Comparing minibinder variants against a bacterial ATPase

The target is an ATPase from Pseudomonadota, possibly a single domain of it: MAVVVFIGDEVSAAGFRLAGAEVLVPEPDDVEDSFLALRSETDLVLLTADAAGRIGKAHLKGALRAGRPLIAIVPDCRNRVAPPDLEHDLRRILGLEL

The starting minibinder is: SGYFVFSEEDAKLLSKEEKKLFKKYFNKIEKKYKQLKGSKEEKKKGKQEDLRILMNFAFAMAYLKKEGNEEAYKQVKKLFKNFIKNN

The two are predicted to dock like this:
């Protein structure tokens, strides 16, 4: 089982926590330290764009060069207006009966 | 730089295999709330929360495909497969 850590906010973390990711929601000034303190067993780090922006670029580039952990930027749902009918939109996108 | 809802371009990135996984979980959500007791309003709210989880995985997978980050994409896909199995 891959070790997955999410760093961001609670709203954006929702499904990832239930799927077995460890979720960190540090204060903005602590995001970089939380990233740097990740255990060596961490295979994948999921970052919201906001969290990634709070981490020094040299640190992100260093992890990318090392190839471990894998880093993925995921959508930040916190500052988004949800569609009025999410079910309808998903049915349309997935090709299900409306 | 964030996403709100799938664009038509994002939806085109989804393969038939991925849509089958998302439909599988969508159908589990449908069954859950069809069988669940509670007020109509409570069921609608709970369903929207579960549908947001589906949207989050779909966004992440589509985003990672656009970025060409195949290894991270595979890990998120595996995470979603395990999530469906356990939920």
């Amino acid at each position: 089982m891959a070790v997955v850590v999410f760093i961001g906010d609670e709203v954006s973390a929702a499904g990832f926590r239930l799927a077995g990711a460890e979720v960190l929601v540090p204060e903005p000034d602590d995001v970089e330290d939380s990233f740097l303190a990740l255990r060596s067993e961490t295979d994948l780090v999921l970052l919201t764009a906001d969290a990634a922006g709070r981490i020094g670029k040299a640190h992100l580039k260093g992890a990318l060069r090392a190839g471990r952990p894998l880093i993925a930027i995921v959508p930040d749902c916190r500052n988004r207006v949800a569609p009025p009918d999410l079910e309808h939109d998903l049915r349309r996108i997935l090709g299900l009966e409306l | 730089s964030g996403y709100f809802v799938f664009s038509e371009e994002d939806a085109k990135l989804l393969s038939k295999e991925e849509k089958k996984l998302f439909k599988k979980y969508f159908n589990k959500i449908e069954k859950k709330y069809k069988q669940l007791k509670g007020s109509k309003e409570e069921k609608k709210k709970g369903k929207q929360e579960d549908l947001r989880i589906l949207m989050n995985f779909a966004f992440a997978m589509a985003y990672l495909k656009k970025e060409g980050n195949e290894e991270a994409y595979k890990q998120v896909k595996k995470l979603f497969k395990n999530f469906i199995k356990n939920n």

All structures and binding effects described here are computed predictions, not measurements.

How does Tyr3Ser/Asn56Ala compare with the starting design, our first incumbent? Binder Tyr3 grazes the target's Arg80, and Asn56, in helix 3, brushes its Val11, Phe16 and nearby residues. Predicted binding falls short. The model cannot place this design reliably, so the cause is unclear.

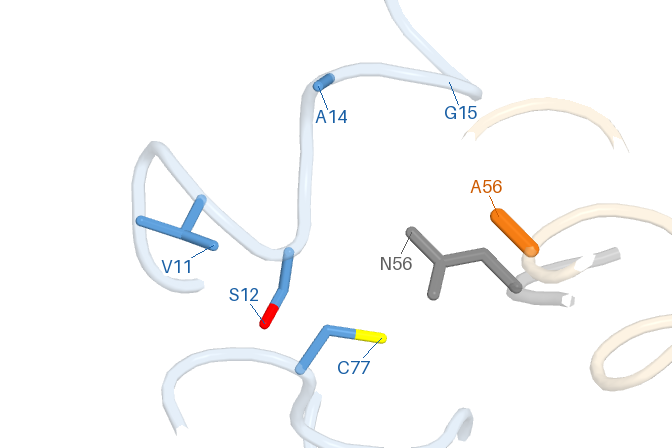
Asn56Ala near target Val11, Ser12, Ala14 and Cys77, with the old side chain gray, the new one orange and target residues blue. Only one of the repeated predictions is pictured each time, with dashes for its possible hydrogen bonds; the text goes by what most predictions agree on, which may be fewer bonds.

Should Glu71Gln/Leu79Ile bind worse? In binder helix 4, Glu71 rests on target Leu70, and Leu79 on target Val4 and Ala19. No, it should bind about equally, and the incumbent stays. Both replacements keep those contacts, probably because their sizes hardly change.

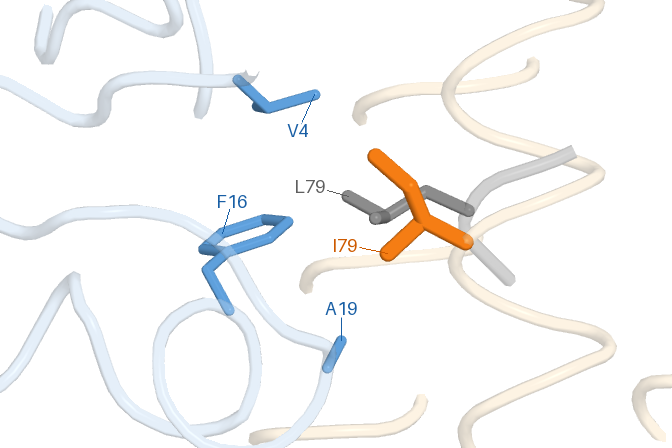
Leu79Ile beside target Val4, Phe16 and Ala19.

Does Phe22Ala/Phe57Leu cost anything? Binder Phe22, in helix 2, meets target Leu94, while Phe57 covers target Gly15, Phe16 and Ala19. Predicted binding holds, but the mutations are not kept. Ala22 still reaches Leu94 and Leu57 retains Phe16, suggesting that neither ring is essential.

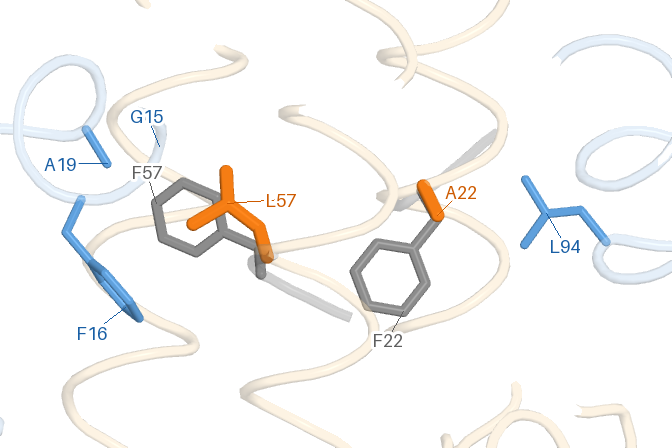
Phe57Leu and Phe22Ala with target Gly15, Phe16, Ala19 and Leu94.

Should Phe57Tyr/Leu64Tyr go forward? It alters the same ring, plus binder Leu64, which lies against target Ala72. No, it is predicted to undermine binding. No dependable pose emerges, though burying hydroxyl groups against nonpolar surfaces could be costly.

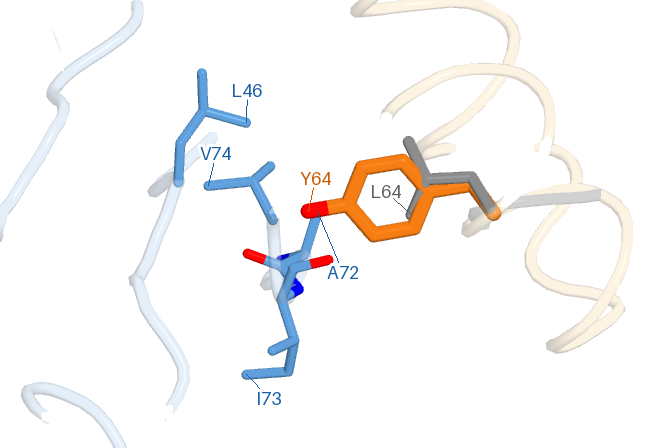
Leu64Tyr, laid onto the earlier pose, near target Leu46, Ala72, Ile73 and Val74.

Does Glu8Gln/Ala72Met improve or spoil binding? Binder Glu8, in helix 1, forms a salt bridge with target Arg92, and the binder's Ala72 skims the target's Leu44, Leu70 and Ala72. It tends to spoil predicted binding. The pose is uncertain, and either the lost charge or the added bulk might be responsible.

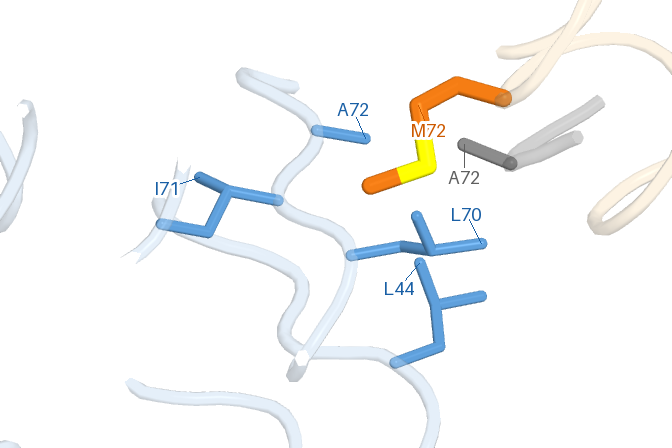
Binder mutation Ala72Met beside target Leu44, Leu70, Ile71 and Ala72.

Is complex formation favored by Ile53Ser/Leu64Trp? These helix 3 residues sit against target Gly15 and Ala72, respectively. It is disfavored in the model, which finds no convincing arrangement. Both designs with a large ring at binder position 64 do worse, hinting at crowding, although serine also removes nonpolar surface.

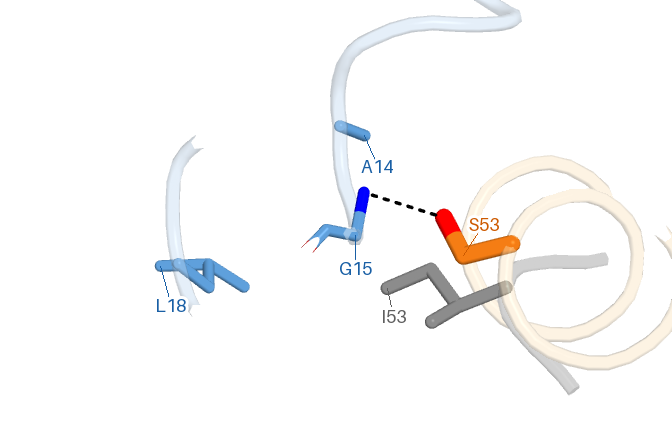
Ile53Ser near target Ala14, Gly15 and Leu18.

How does Gln75Ile/Phe83Leu measure up? In helix 4, Gln75 only grazes target Ala2, Leu44 and Leu70, while Phe83 contacts target Leu18 and Ala19. It is predicted to outperform the incumbent by far, and replaces it. Ile75 settles against Ala2 and Leu44, Leu83 keeps the ring's partners, and binder Met55 gains target Leu90. Isoleucine plausibly suits this greasy patch better than a polar amide, but either mutation could contribute.

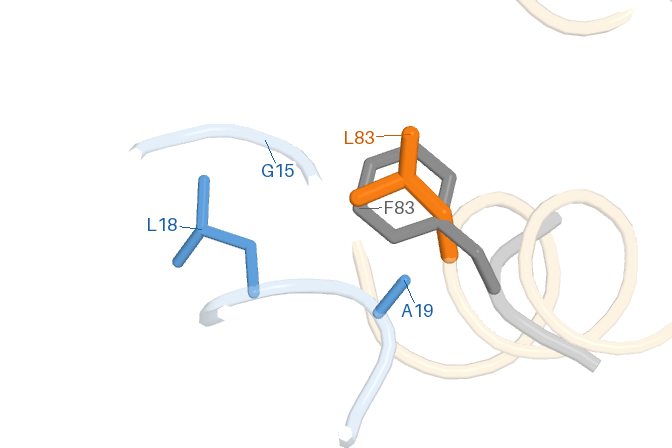
Phe83Leu beside target Gly15, Leu18 and Ala19.

Should Lys23Arg/Glu71Lys bind worse than this new incumbent? Binder Lys23 leans on target Leu96, and Glu71 on target Leu70. No, expected binding is about the same, so the incumbent stays. Arg23 adds a hydrogen bond to the backbone of target Leu94 without evident benefit. Lys71 keeps Leu70, suggesting that charge matters little there.

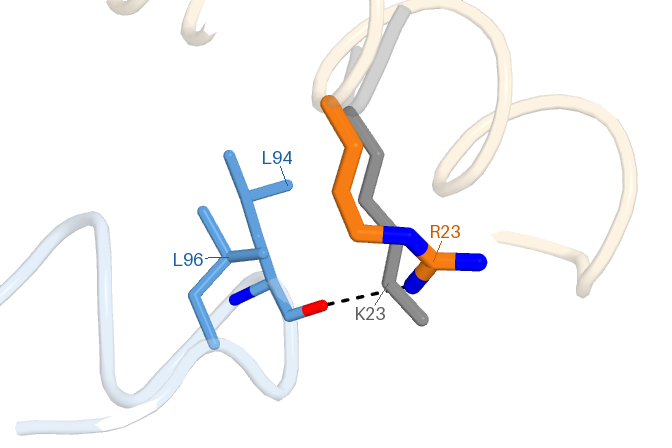
Lys23Arg with target Leu94 and Leu96.

Is there a cost to Gly2Trp/Ala72Leu? Binder Gly2 lightly touches target Arg80, and binder Ala72 sits by target Leu44 and Leu70. Yes, the predicted loss of binding is large. With no trustworthy pose, the reason is tentative: position 72 may lack room, as the methionine design also hints, or tryptophan may interfere.

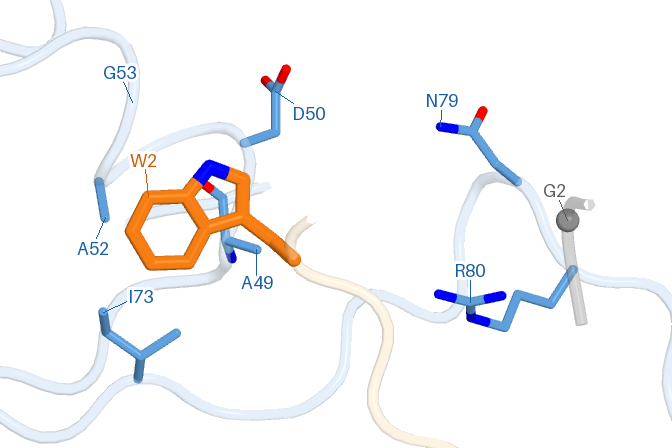
Gly2Trp, laid onto the earlier pose, near target Asp50, Ile73, Asn79 and Arg80.

Should Leu54Gln/Tyr63Phe be carried forward? In helix 3, Leu54 brushes target Leu90 and Leu94, and Tyr63 rests on target Ile73. No, it seems to weaken modelled binding. Gln54 meets Leu90 and Phe63 keeps Ile73, so the contacts do not explain the decline, though an amide among leucines may be unwelcome.

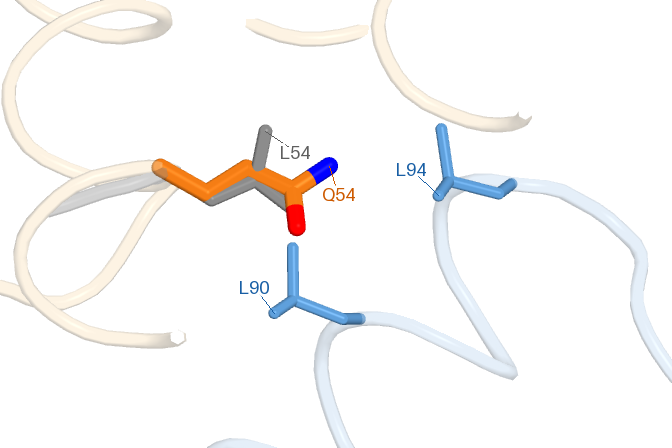
Leu54Gln beside target Leu90 and Leu94.

Does Gly2Lys/Ser7Lys help or harm? Both lie in the binder's opening loop, where Gly2 grazes target Arg80 and Ser7 has no steady partner. It seems to do neither in the prediction, and is set aside. Neither lysine holds a target contact, so both probably face solvent.

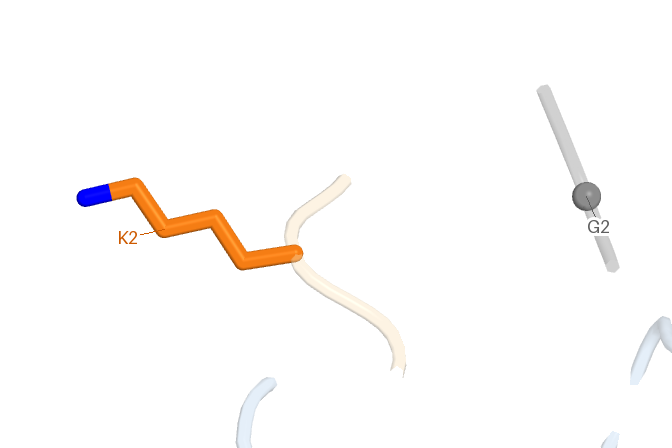
Gly2Lys, with the old binder laid onto the new pose and no target residue close enough to draw.

Is the complex favored or disfavored by Lys19Trp/Asn82Leu? Binder Lys19 just reaches target Ile93 and Leu94, as Asn82 does target Met1 and Ala19. Neither: predicted binding is about unchanged, and the incumbent remains. Trp19 lies against Ile93 and Leu94, and Leu82 against Met1, but binder Phe22 loses Leu94, perhaps offsetting the gains.

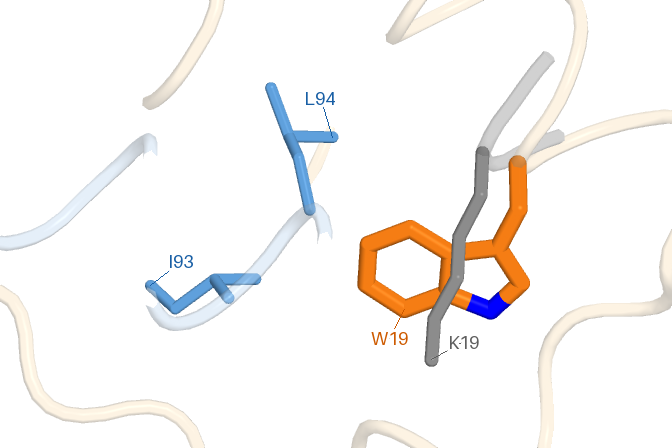
Lys19Trp with target Ile93 and Leu94.

How does Phe6Leu/Phe59Gln compare? Binder Phe6 contacts target Ile93 from the opening loop, and Phe59 covers target Pro75 from helix 3. It outperforms the incumbent in predicted binding and takes over. Leu6 keeps Ile93, while Gln59 only skims Pro75. The contacts offer no clear explanation, and neither mutation can be credited alone.

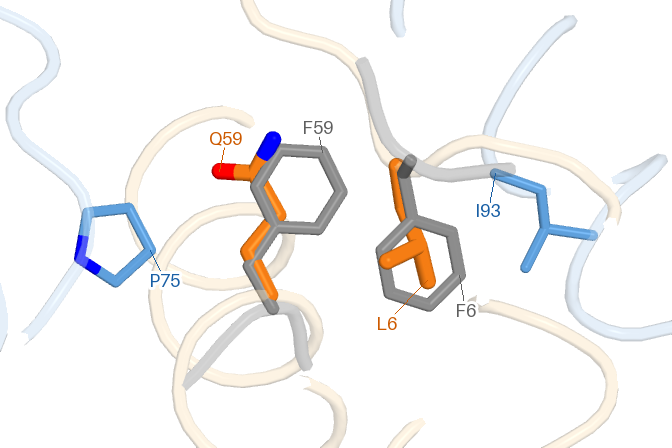
Phe6Leu and Phe59Gln with target Pro75 and Ile93.

Should Gln48Ser/Asn69Phe bind worse? Binder Gln48 brushes target Leu86, and loop residue Asn69 hydrogen-bonds to the backbone of target Ile71. Yes, it is expected to bind far worse. Ser48 keeps its light contact, but the hydrogen bond disappears and binder Glu71 loses target Leu70. The likely problem is that a phenyl ring cannot replace that polar anchor.

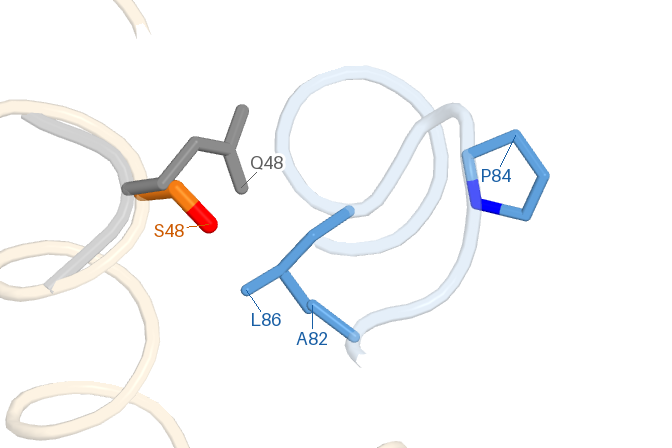
Gln48Ser near target Ala82, Pro84 and Leu86.

Does Gly2Lys/Ala58Met cost any binding? Binder Gly2 grazes target Arg80 and Val81, while Ala58, in helix 3, makes no lasting contact. No, it gains predicted binding and becomes the incumbent. Met58 reaches target Leu90, Ile93 and Leu94, and Lys2 forms a backbone-to-backbone hydrogen bond with Val81. Methionine plausibly fills a hydrophobic gap. Gly2Lys brings no gain alongside Ser7Lys, but its new bond may contribute here.

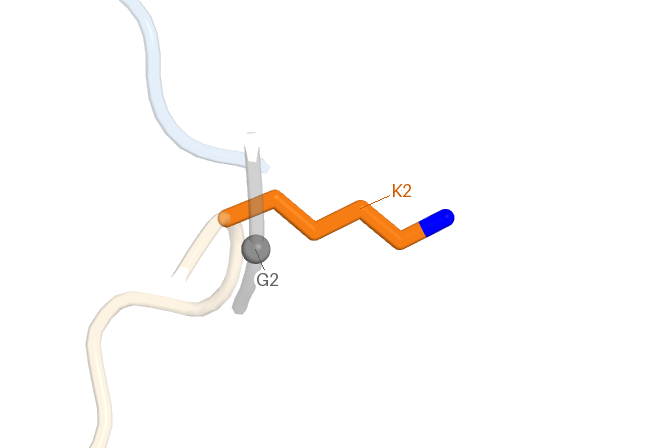
Gly2Lys, with no target residue close enough to draw.

Should Phe26Ile/Arg52Gln join the design? Binder Phe26 spans target Glu87, Leu90, Arg91 and Leu96, while Arg52 skims target Val11 and Leu86. No, it is predicted to undermine binding severely. Gln52 settles on Leu86, but Ile26 retains only Leu96, and binder Met58 loses target Ile93. Isoleucine may be too short to replace the broad ring.

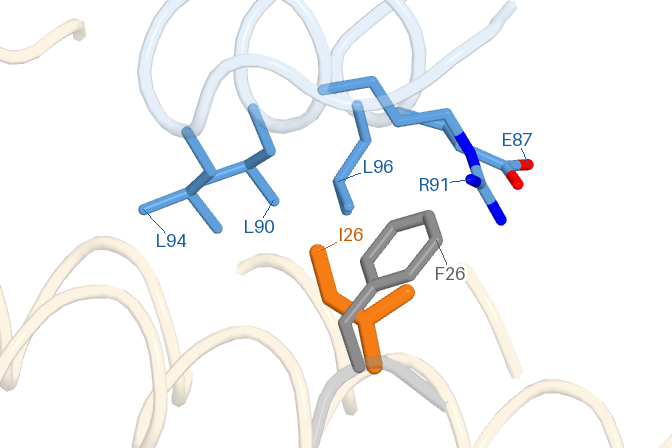
Phe26Ile with target Glu87, Leu90, Arg91, Leu94 and Leu96.

Does Leu54Phe/Leu79Ser improve or spoil things? Binder Leu54 now rests on target Leu90, and Leu79 on target Val4 and Ala19. It tends to spoil computed binding. Ser79 loses Val4, and Phe54 keeps Leu90 while binder Met58 loses it, among other shifts. Serine may underfill its site, or the ring may displace its neighbor.

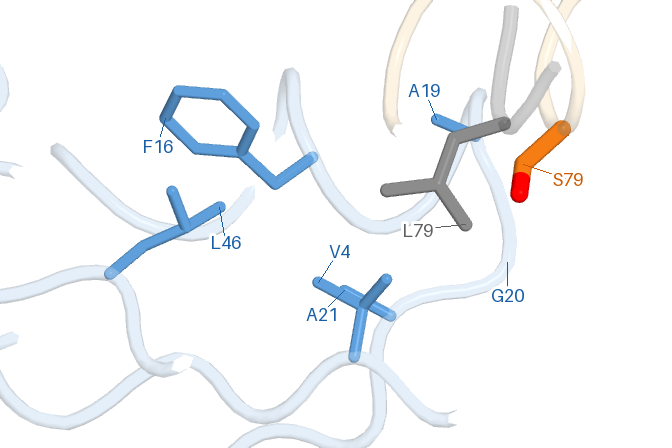
Leu79Ser near target Val4, Phe16, Ala19 and Leu46.

Is complex formation favored by Asn56Val/Leu79Trp? Binder Asn56 now brushes target Pro75 and Cys77, while Leu79 meets target Val4 and Ala19. It is strongly disfavored in the model. Val56 gains target Phe16, and Trp79 reaches target Val4, Phe16, Ala21 and Leu46, yet binder Ala11, Ile53 and Leu54 each lose a contact. The bulky indole may shift the binder out of its fit elsewhere.

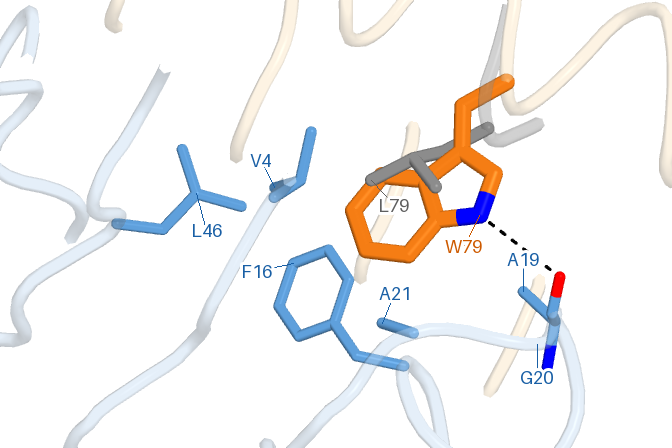
Leu79Trp among target Val4, Phe16, Ala19, Ala21 and Leu46.

How does Arg52Gln/Met55Tyr compare with the incumbent? In helix 3, Arg52 grazes target Val11 and Leu86, and Met55 lies across target Leu86 and Leu90. Its predicted affinity falls short. Gln52 meets Leu86 and Tyr55 adds target Pro83, but binder Tyr3 loses target Ala82 and Pro83. The tyrosines may compete for space, although Arg52Gln, shared by two poorer designs, is also suspect.

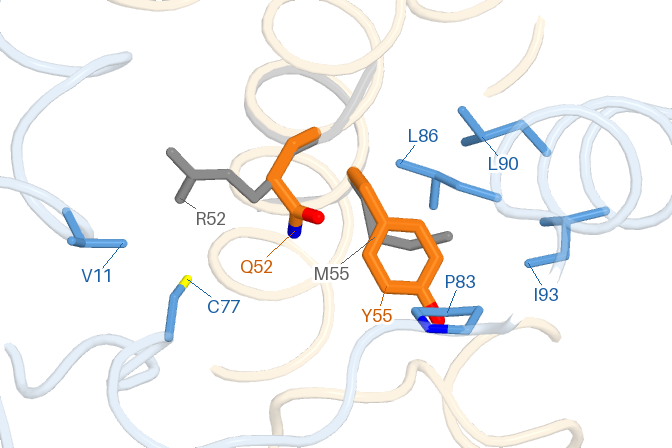
Met55Tyr and Arg52Gln with target Val11, Pro83, Leu86 and Leu90.

The best design overall carries Gly2Lys/Phe6Leu/Ala58Met/Phe59Gln/Gln75Ile/Phe83Leu. It has a confidently modelled interface and is predicted to bind far better than the start.

Its sequence is: SKYFVLSEEDAKLLSKEEKKLFKKYFNKIEKKYKQLKGSKEEKKKGKQEDLRILMNFMQAMAYLKKEGNEEAYKIVKKLFKNLIKNN

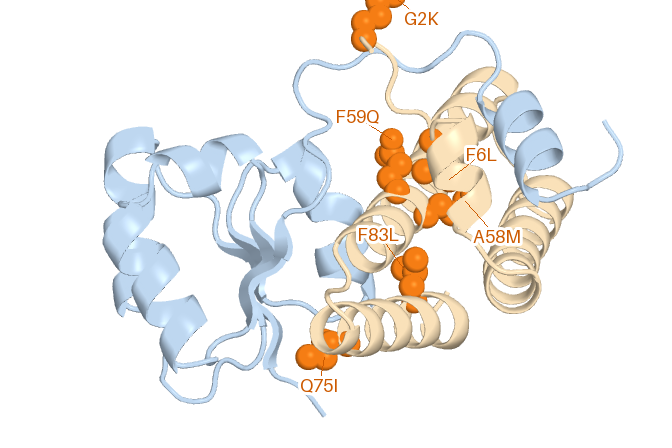
The final complex, with the target pale blue, the binder pale orange and side chains that differ from the start as orange spheres.

The predictions favor a binder that covers two hydrophobic areas of this target with well-fitted side chains. The target helix bearing Leu86, Leu90, Ile93 and Leu94 takes a broad ring at binder position 26, leucines at 51 and 54, and flexible methionines at 55 and 58. The patch around target Ala2, Val4, Ala19 and Leu44 takes medium aliphatic residues at binder positions 75, 79 and 83. Because the mutations come in pairs, these individual preferences are inferences.

The favored design also keeps polar anchors around that packing. Binder Asn69 bonds to the backbone of target Ile71, the opening loop pairs with target Val81, and binder Glu8, Glu30 and Lys47 form salt bridges with target Arg92, Arg91 and Glu87, respectively. The predictions argue against extra bulk at binder positions 64 and 72, a polar residue at 54, a tiny or very large one at 79, and giving up Phe26 or Asn69. Added contacts seem worth little when they cost existing ones elsewhere.